Improving a minibinder against a LysR family regulator, one trial at a time

The target is a DNA-binding transcriptional LysR family regulator from Gammaproteobacteria; the sequence shown may be one domain of it.

Target sequence: MNLSPKITLEQWASLVAVVNEGSYAKAADLLNKSQSTVSYAISRIEEHLGGQVLKLHGRKAELTDLGKVMVRKAKKLLEEVDGIEQLAQCVSRGWEAEVSIAVDVIYPINEVLDVIELFTEQGETATRVRFLETSLSGTDEALLDGLADLVIAPRVPPGFIGEQFDSIEFLAVAHKDHPLHSIDRPITIHDLESYRQVVLRDTGTKRTQDAGWLGSEQRITVSHFSTSVNVVKRGLAFGWLPTGYTQAELQSGELKPLNLEQGAKRSINLFLINARGERAGPAVRLLMELFLKQSKQKALAKKGARTE

Starting binder, a minibinder of 68 residues: MRKIYRFKFGDETYEVDPDDSNVSTYRGDDGITFYVEVDDHLIQLFVDKETGEFFAFYNNMLVEAEIV

Predicted starting complex, target first:
């Protein structure tokens, strides 16, 4: 093991900063250093590597082929160092320094925030909480690519264990005056093809966004169901919406369920997935406990309302 | 109890073994849900318990499919 590396972590950080910021000046500002200090660090790297990692194209810094490989490796190294420092804080206090939660947008954000309120009362308040809002295939990506410690998802991919903790009902709806309501028979999939549908954008990066299998070619694509509700309330489109987002409008009659031949109503299970398994720290474990407790309370309230 | 579901999208026939470790299958009060990958697209398949009818959803949109 070489205990005296020729290139320091500070020098690697200077290189990564120049690449991320696109200029020496911006990198120097980010690092609270002079441009000459940053430039010297990169010169030392190039001296020890025996080649250039950056070259100037006009006023911009561009990576060489050597630079591309070295920056990728340097980023991974700096992430490991940060992880060691975060682990030291967690060991010292017994808690994670940060917890990341990926939340599929079908789950209401206010229910997540209710859990966070309880978490700040019961847990280590120094633990930072990050949310990643996902939809469709993007939720699987967050789990499979290790982007979050805890994932709320409509399915559990192979290799993970999830706890079913909620169920979200979807209902096909349109504004009360939408032409689809004028059809005097059950509405078919072909009938829907003549009208605009509101749909969610997939946050995934690996799947085709439009496969050509969709029955409705006329679409309004949005990022959140709250926007979907507003689109449908204006009569601009129909859509399948979580009933929790539309309860008031359904009760008032502003929105009406579509009389579809099939597929008008369905329930989607939601799972709480511990992406870290046995390596999960106290913050993840407390969050899981709080989500499960809230879900149980919600389920008991629903049973009481149904049984009178 | 081992049942293979066959279904059709467009011109192609696909098979789902609910006991396959690569298939996400959920059984509920309303029916059975499968999540199946078809040519890099994730399709939700639903078999209604009450009616026995089959539904397919892609990106939260009803799409044409039928059990064969």
């Amino acid at each position: 093991m070489n205990l005296s590396p020729k290139i320091t972590l500070e020098q690697w950080a200077s290189l990564v900063a120049v690449v991320n910021e696109g200029s020496y000046a911006k990198a120097a500002d980010l690092l609270n250093k002079s441009q000459s200090t940053v430039s010297y660090a990169i010169s030392r790297i190039e001296e020890h590597l025996g080649g250039q990692v950056l070259k100037l194209h006009g006023r911009k810094a561009e990576l060489t082929d050597l630079g591309k490989v070295m920056v990728r490796k340097a980023k991974k190294l700096l992430e490991e160092v940060d992880g060691i420092e975060q682990l030291a804080q967690c060991v010292s206090r017994g808690w994670e320094a940060e917890v990341s939660i990926a939340v599929d947008v079908i789950y209401p954000i206010n229910e997540v925030l209710d859990v966070i309120e309880l978490f700040t009362e019961q847990g280590e308040t120094a633990t930072r909480v990050r949310f990643l809002e996902t939809s469709l295939s993007g939720t699987d990506e967050a789990l499979l690519d290790g982007l979050a410690d805890l994932v709320i998802a409509p399915r559990v991919p192979p290799g993970f264990i999830g706890e079913q903790f909620d169920s979200i009902e979807f209902l096909a709806v349109a504004h009360k005056d939408h032409p689809l309501h004028s059809i005097d028979r059950p509405i078919t999939i072909h009938d829907l093809e003549s009208y605009r549908q509101v749909v969610l954008r997939d946050t995934g990066t690996k799947r085709t966004q439009d496969a050509g299998w969709l029955g409705s070619e006329q679409r309004i694509t949005v990022s959140h169901f709250s926007t979907s509700v507003n689109v449908v309330k204006r009569g601009l489109a129909f859509g399948w919406l979580p009933t929790g987002y539309t309860q008031a409008e359904l009760q008032s009659g502003e929105l009406k369920p579509l009389n579809l031949e099939q597929g008008a109503k369905r329930s989607i299970n939601l799972f709480l997935i511990n992406a870290r398994g046995e390596r999960a720290g106290p913050a993840v474990r407390l969050l899981m406990e709080l989500f499960l407790k809230q879900s149980k309370q919600k389920a008991l309230a629903k049973k009481g309302a149904r049984t009178e | 109890m081992r049942k293979i579901y066959r279904f059709k999208f467009g011109d192609e026939t696909y098979e789902v073994d609910p006991d396959d470790s690569n298939v996400s299958t959920y059984r509920g009060d309303d029916g059975i849900t499968f999540y199946v990958e078809v040519d890099d697209h994730l399709i939700q398949l639903f078999v209604d318990k009450e009616t026995g009818e089959f539904f397919a959803f892609y990106n939260n949109m009803l799409v044409e499919a039928e059990i064969v």

Every structure here is computed, and every verdict on binding is read from the interfaces in those predicted structures, not from a laboratory measurement.

1. Problem: The starting design is the first baseline. M61 sits in a loop of the binder. Does M61A strengthen how the binder holds onto the target?
Solution: No, predicted binding stays roughly where it was, so the baseline is unchanged. M61 lies against the target's Q197, V199, L214 and R219, while A61 touches only the target's W240. The binder's N60 also loses a backbone hydrogen bond to the target's Q197. In return, the binder's H41 meets the target's D210, and its Y58 hydrogen-bonds to the backbone of the target's A211. These gains may offset what the smaller side chain gives up.

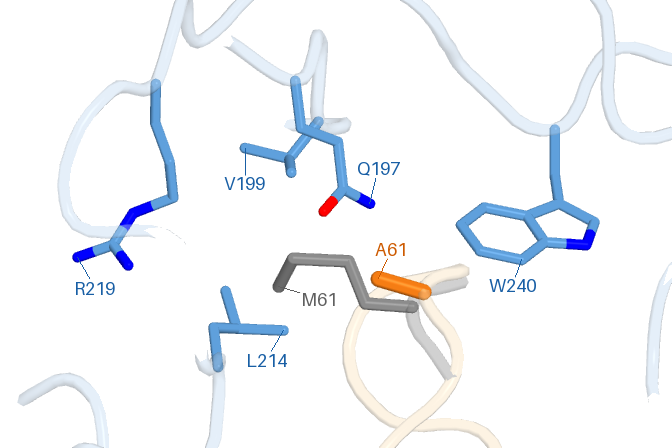
Close-up of M61A, with the old side chain in gray, the new one in orange, and the target's Q197, V199, L214, R219 and W240 in blue. These views use one predicted model apiece and draw its polar contacts as dashes; only those that persist from model to model count as bonds in the text.

2. Problem: E37 is in strand 4 of the binder and F54 in strand 6. Do E37D and F54Y, made together, compromise binding relative to the baseline?
Solution: No, the pair is predicted to match it, and the baseline stays. E37 has no lasting partner on the target, whereas D37 forms a salt bridge with the target's R207, as opposite charges can. Y54 only grazes the target's Q262, just as F54 did. Elsewhere, the binder's R27 gains a backbone hydrogen bond to the target's N269, and its D40 reaches the target's R207 and the backbone of T208. The contacts don't show why these additions bring no predicted gain.

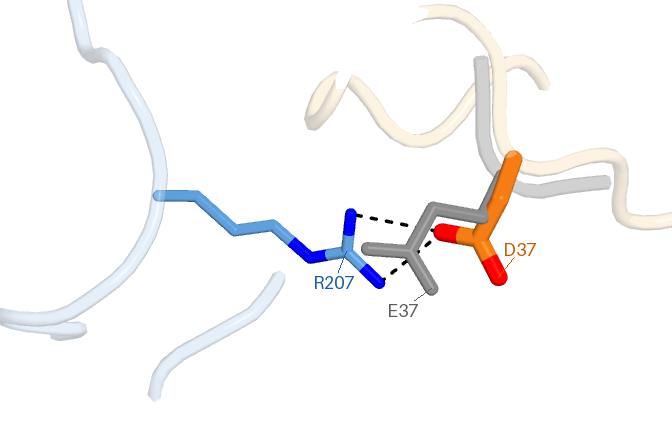
Close-up of E37D beside the target's R207.

3. Problem: Now take Y26, in strand 3 of the binder, and L62, in a loop. Does the Y26A, L62A variant bind the target more tightly than the baseline does?
Solution: No, it is predicted to bind far less tightly, and the baseline stays. Y26 rests on the target's R155 and F271 and hydrogen-bonds to the backbone of V156. L62 nestles against the target's I189 and W240. With both cut to alanine, the model no longer places the binder reliably, so there are no new contacts to read. Alanine is probably too small to replace either side chain, but the trial can't divide the blame.

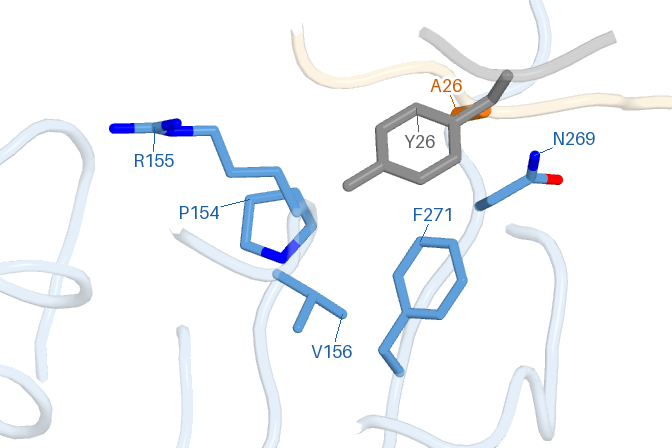
Close-up of Y26A, laid onto the earlier design's pose, near the target's P154, R155, V156, N269 and F271.

4. Problem: F57 is in strand 6 of the binder. If we make F57V, do we lose affinity?
Solution: Yes, predicted affinity falls, and the baseline stays. F57 covers the target's W240 and the side chain of R266. V57 keeps its contact with R266 but loses W240. Valine is smaller and has no aromatic ring, which likely explains the lost contact. Only one residue changes here, so the predicted drop belongs to this mutation.

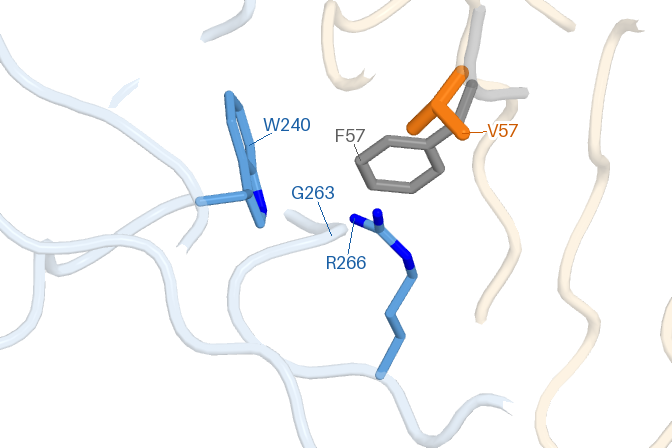
Close-up of F57V near the target's W240, G263 and R266.

5. Problem: L42 is in strand 5 of the binder, and L62 is the loop residue from trial 3. Do L42E and L62F together strengthen how the binder holds onto the target?
Solution: No, binding is predicted to get much weaker, and the baseline stays. L42 lies along the target's R155, and L62 against I189 and W240. The variant gets no dependable placement on the target, so its contacts are unknown. Glutamate swaps a greasy surface for a charge, and phenylalanine is bulkier than leucine; either change could be at fault, and this pair can't say which.

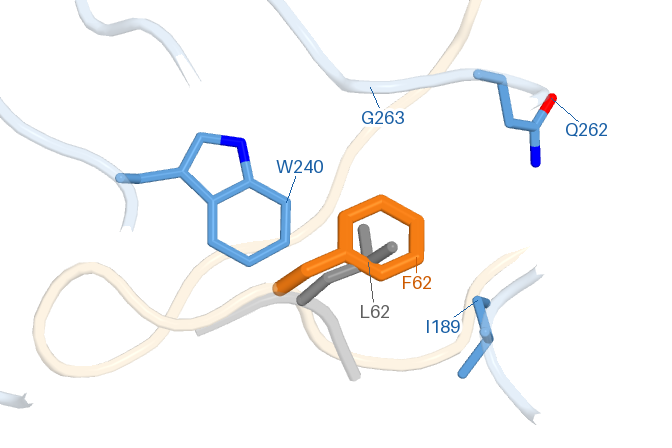
Close-up of L62F near the target's I189, W240, Q262 and G263.

6. Problem: Q44 is in strand 5 of the binder, and M61 is the loop residue from trial 1. Do Q44S and M61Q together compromise binding relative to the baseline?
Solution: Yes, they are predicted to compromise it badly, and the baseline stays. Q44 hydrogen-bonds to the target's R266, while M61 touches Q197, V199, L214 and R219. Once again the model can't settle the variant on the target. Serine is shorter than glutamine and may not reach R266, but M61Q changes at the same time, so the cause remains open.

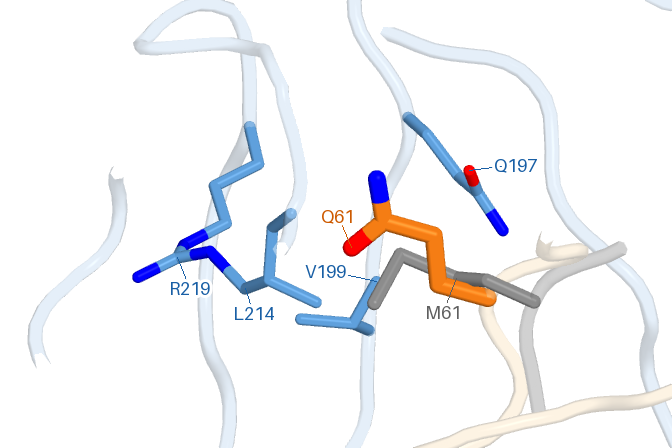
Close-up of M61Q near the target's Q197, V199, L214 and R219.

7. Problem: Position 44 comes up again, this time with F54 in strand 6 of the binder. Does the Q44H, F54L variant bind the target more tightly than the baseline does?
Solution: No, it is predicted to bind less tightly, and the baseline stays. H44 leans on the target's R266 and I268, but Q44's hydrogen bond to R266 is gone. L54 has no lasting contact, though F54 had only brushed the target's Q262. The missing hydrogen bond is a plausible reason for the predicted loss, but the two mutations are not separated.

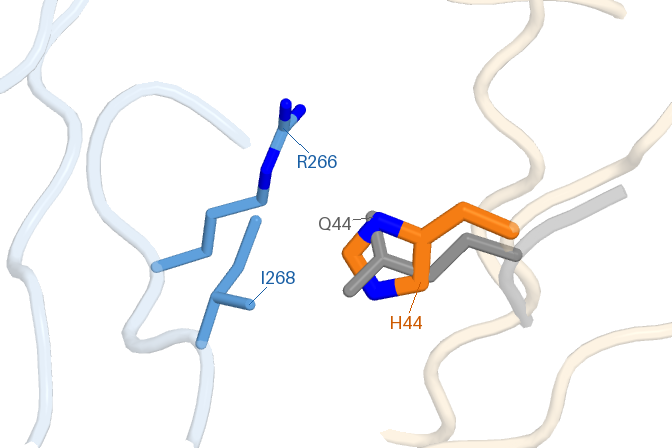
Close-up of Q44H near the target's R266 and I268.

8. Problem: S24 is in strand 3 of the binder and T33 in strand 4. If we make S24F and T33N, do we lose affinity?
Solution: No, predicted affinity improves, and this variant becomes the new baseline. S24 touches the target's R155 and hydrogen-bonds to it and to the backbone of V156. F24 gives up those hydrogen bonds but spreads over R155, V156 and F271. T33 has no lasting partner, whereas N33 hydrogen-bonds to the target's N269 and to the backbone of S267. The binder's Y26 also shifts, leaving R155 and V156 for the target's Q164 and N269, and its D30 now meets S267. A larger aromatic surface and a new polar contact may both help; the trial credits them only as a pair.

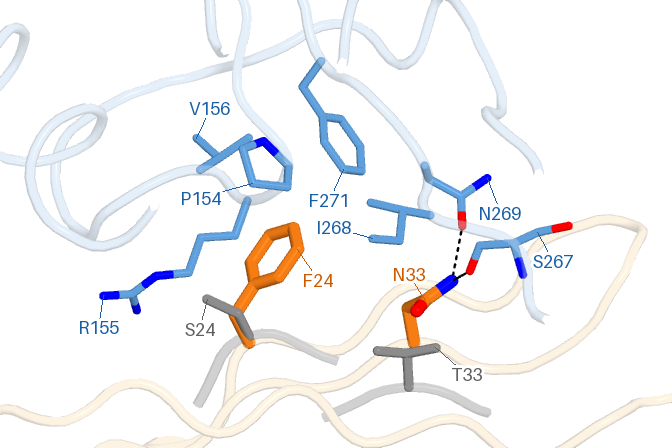
Close-up of S24F and T33N near the target's P154, R155, V156, S267, I268, N269 and F271.

9. Problem: D11 and E64 both sit in loops of the binder. Do D11W and E64M together strengthen how the binder holds onto the target?
Solution: No, binding is predicted to get weaker, and the baseline stays. Neither D11 nor W11 has a lasting contact with the target, and M64 touches the target's I189 just as E64 did. The visible loss is elsewhere: the binder's E37 no longer forms its salt bridge with the target's R155. That may contribute, but the contacts don't show how the mutations cause it.

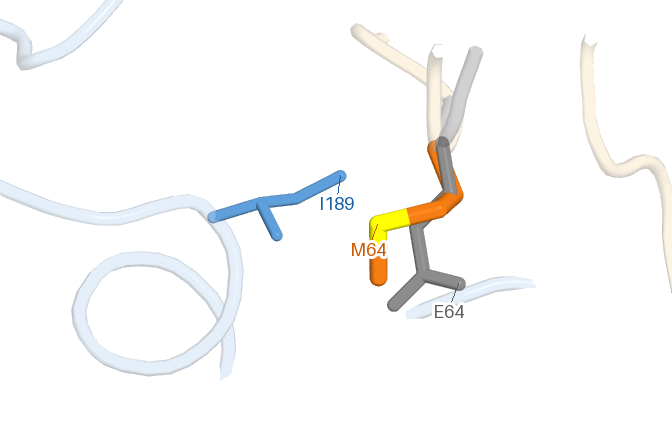
Close-up of E64M beside the target's I189.

10. Problem: Y35 is in strand 4 of the binder. Does Y35W compromise binding relative to the baseline?
Solution: No, it's a predicted improvement, and it becomes the new baseline. Y35 rests on the target's P154 and R155. W35 keeps both, adds I268, and hydrogen-bonds to the backbone of P154. The binder's Q44 gains a hydrogen bond to the backbone of the target's S267, while its D30 loses its contacts with that residue. Tryptophan's larger aromatic surface probably helps it cover more of this patch. As a single mutation, it earns the predicted gain on its own.

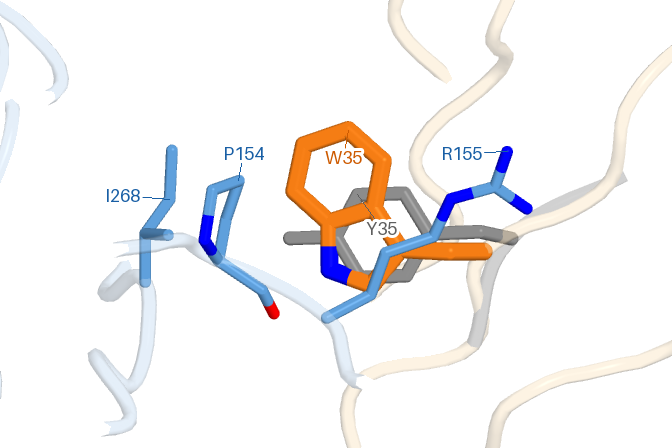
Close-up of Y35W near the target's P154, R155 and I268.

11. Problem: Position 24 now holds phenylalanine, and position 61 still holds methionine. Does the F24Q, M61A variant bind the target more tightly than the baseline does?
Solution: No, it is predicted to bind far less tightly, and the baseline stays. F24 covers the target's R155, V156 and F271, while Q24 keeps only a hydrogen bond to the backbone of V156. M61 touches the target's V199 and R219; A61 touches L214 instead. The binder's E37 trades its salt bridge with R155 for one with R207, its H41 gains T208, and its N59 loses a hydrogen bond to the backbone of L200. Losing the aromatic surface at 24 may matter most, since M61A alone changed little in the starting design, but that comparison uses an older baseline.

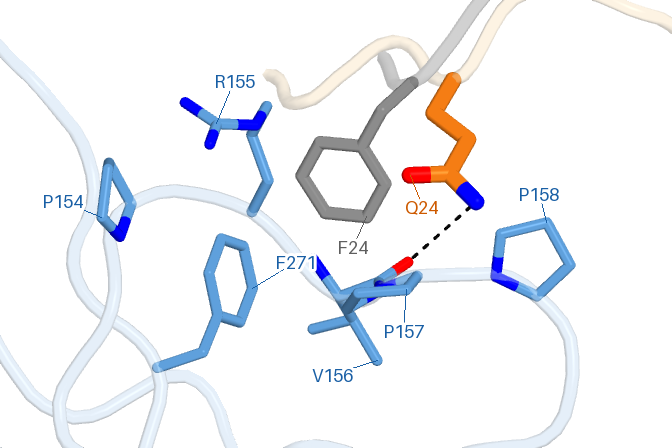
Close-up of F24Q near the target's P154, R155, V156, P157, P158 and F271.

12. Problem: Y26 is in strand 3 of the binder and Y58 in a loop. If we make Y26E and Y58H, do we lose affinity?
Solution: Yes, predicted affinity falls sharply, and the baseline stays. Y26 now sits against the target's Q164, N269 and F271, and Y58 against L214. The variant has no trustworthy placement, so nothing can be said of its new contacts. Glutamate's charge is a poor substitute for an aromatic ring beside F271, which may be part of the reason, though Y58H is not ruled out.

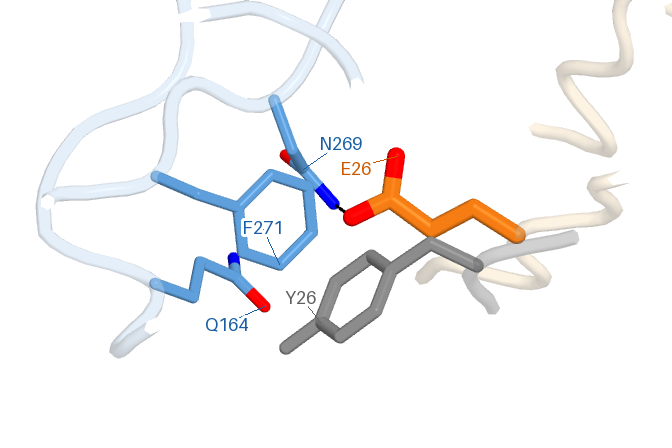
Close-up of Y26E near the target's Q164, N269 and F271.

13. Problem: D30 and L62 are both loop residues of the binder. Do D30S and L62Q together strengthen how the binder holds onto the target?
Solution: No, binding is predicted to get weaker, and the baseline stays. D30 makes only slight contact with the target's S167 and S267, and S30 only with S267. Q62 still touches the target's I189 and W240, as L62 did. Nearby, the binder's Q44 loses its packing on R266, and its F57 loses G263. Polar glutamine probably suits greasy I189 and W240 less well than leucine, but the pair leaves this unproven.

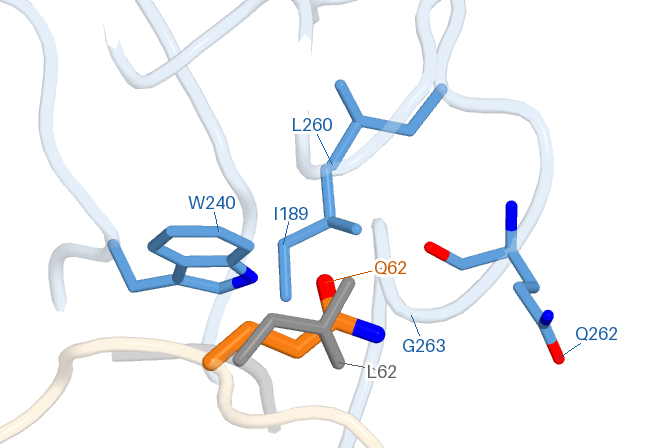
Close-up of L62Q near the target's I189, W240, L260, Q262 and G263.

14. Problem: D39 sits in a loop of the binder and L42 in strand 5. Do D39T and L42F together compromise binding relative to the baseline?
Solution: No, the pair is predicted to match it, and the baseline stays. Position 39 has no lasting contact before or after. L42 touches only the target's R155, while F42 reaches S137, D140, R155 and R207. The binder's D30 regains S267, and its H41 hydrogen-bonds to the backbone of T208. Its E37, however, swaps its salt bridge with R155 for one with R207. The wider contact brings no predicted gain, and the contacts don't clearly say why.

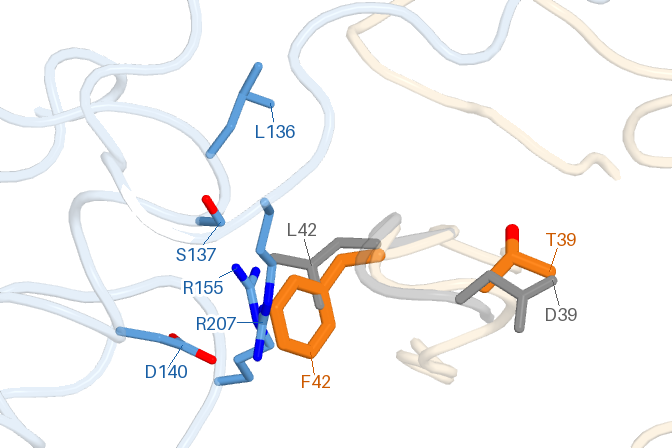
Close-up of L42F and D39T near the target's L136, S137, D140, R155 and R207.

15. Problem: E37 is in strand 4 of the binder, and L42 is its neighbor in strand 5. Does the E37D, L42I variant bind the target more tightly than the baseline does?
Solution: Yes, it is predicted to bind more tightly, and it becomes the new baseline. D37 keeps the salt bridge that E37 made with the target's R155. I42 still touches R155 and adds L136 and S137, while the binder's D30 gains S267. The new nonpolar contact between I42 and L136 may help, but the two mutations share the credit.

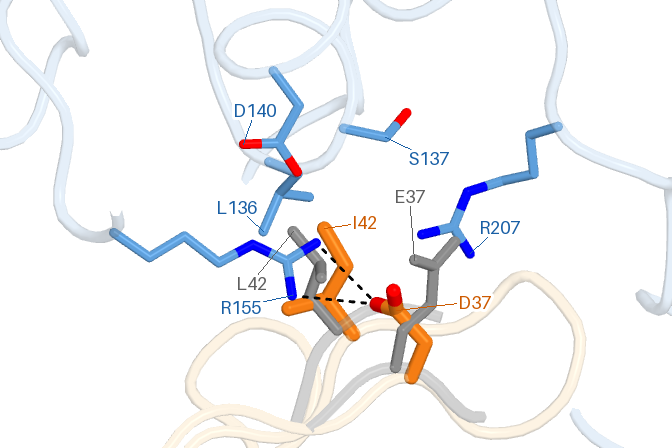
Close-up of L42I and E37D near the target's L136, S137, D140, R155 and R207.

16. Problem: E64 is the loop residue from trial 9, now changed alone. If we make E64L, do we lose affinity?
Solution: Yes, predicted affinity falls, and the baseline stays. E64 and L64 both touch the target's I189, so the direct contact survives. The binder's N60 loses its contact with the target's W240. That is a small change, and the contacts don't fully explain the result.

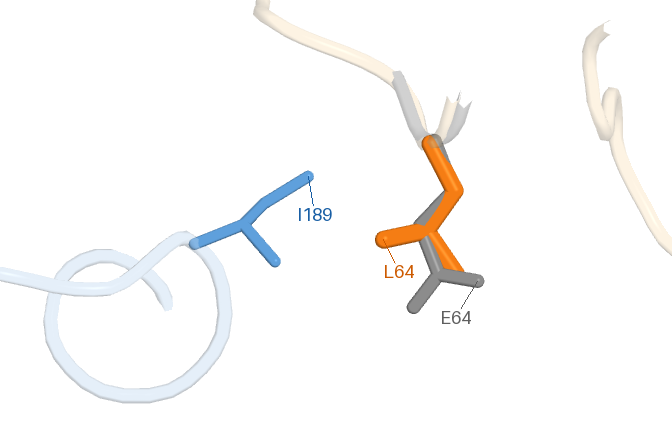
Close-up of E64L beside the target's I189.

17. Problem: Position 44 returns, this time on its own. Does Q44D strengthen how the binder holds onto the target?
Solution: No, binding is predicted to get much weaker, and the baseline stays. Q44 hydrogen-bonds to the target's R266 and lies against R266 and I268. D44 forms a salt bridge with R266 but loses the packing. The binder's D40 and I42 gain contacts with R207, yet F24 loses F271, N33 loses its hydrogen bond to the backbone of S267, and W35 loses its own to the backbone of P154. Aspartate is shorter than glutamine, and matching R266's charge apparently doesn't make up for the contacts lost around it.

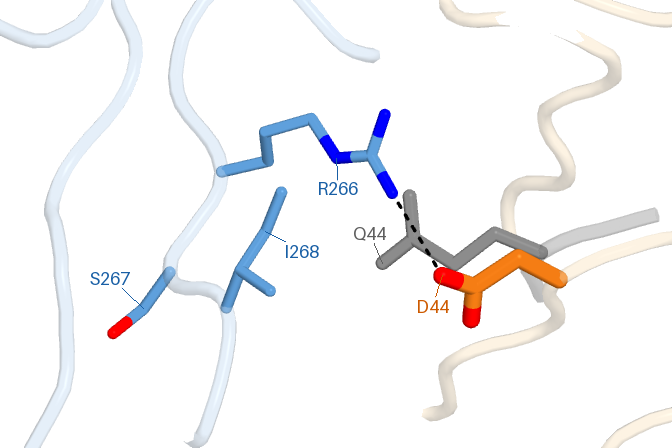
Close-up of Q44D near the target's R266, S267 and I268.

The best design overall is the baseline from trial 15. It carries S24F, T33N, Y35W, E37D and L42I, and is predicted to bind far better than the starting design.

Final binder: MRKIYRFKFGDETYEVDPDDSNVFTYRGDDGINFWVDVDDHIIQLFVDKETGEFFAFYNNMLVEAEIV

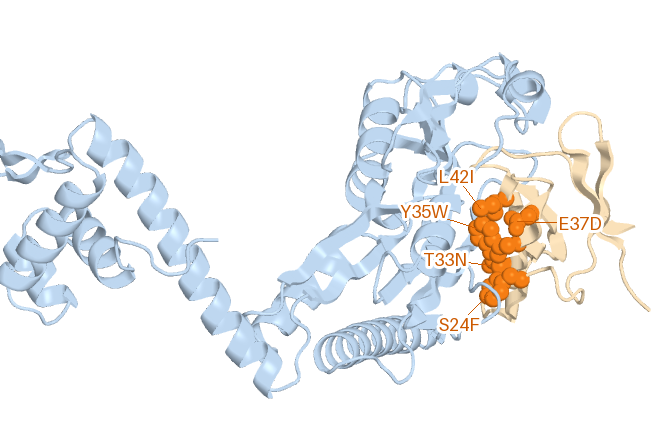
The whole final complex, with the target in pale blue, the binder in pale orange, and the side chains that differ from the start as orange spheres.

What does this target want from a binder? The predictions favor broad aromatic side chains on strands 3 and 4. F24, Y26 and W35 together cover the target's P154, R155, V156, I268 and F271. W35 is the best supported, having been tested alone. Alanine or glutamate at 26 and glutamine at 24 each go with a large predicted loss, though always alongside a second mutation.

Around these, the predictions favor selective polar contacts. N33 hydrogen-bonds to the target's N269 and the backbone of S267, and an acid at 37 can pair with R155. Position 44 favors glutamine, which both hydrogen-bonds to R266 and packs on it. Serine, histidine and aspartate all do worse there, and aspartate does so alone, so a charge opposite to arginine's is not enough.

The remaining positions mostly call for nonpolar side chains. F57 should stay aromatic to cover W240 and R266. L62 suits I189 and W240, and alanine, phenylalanine and glutamine all appear only in weaker pairs. At 42, isoleucine belongs to an improved pair, phenylalanine to a neutral one and glutamate to a very poor one. More grease is not always better, though: E64 is best left alone, since leucine there is predicted to weaken binding. Position 61 looks more forgiving, at least of alanine in the starting design.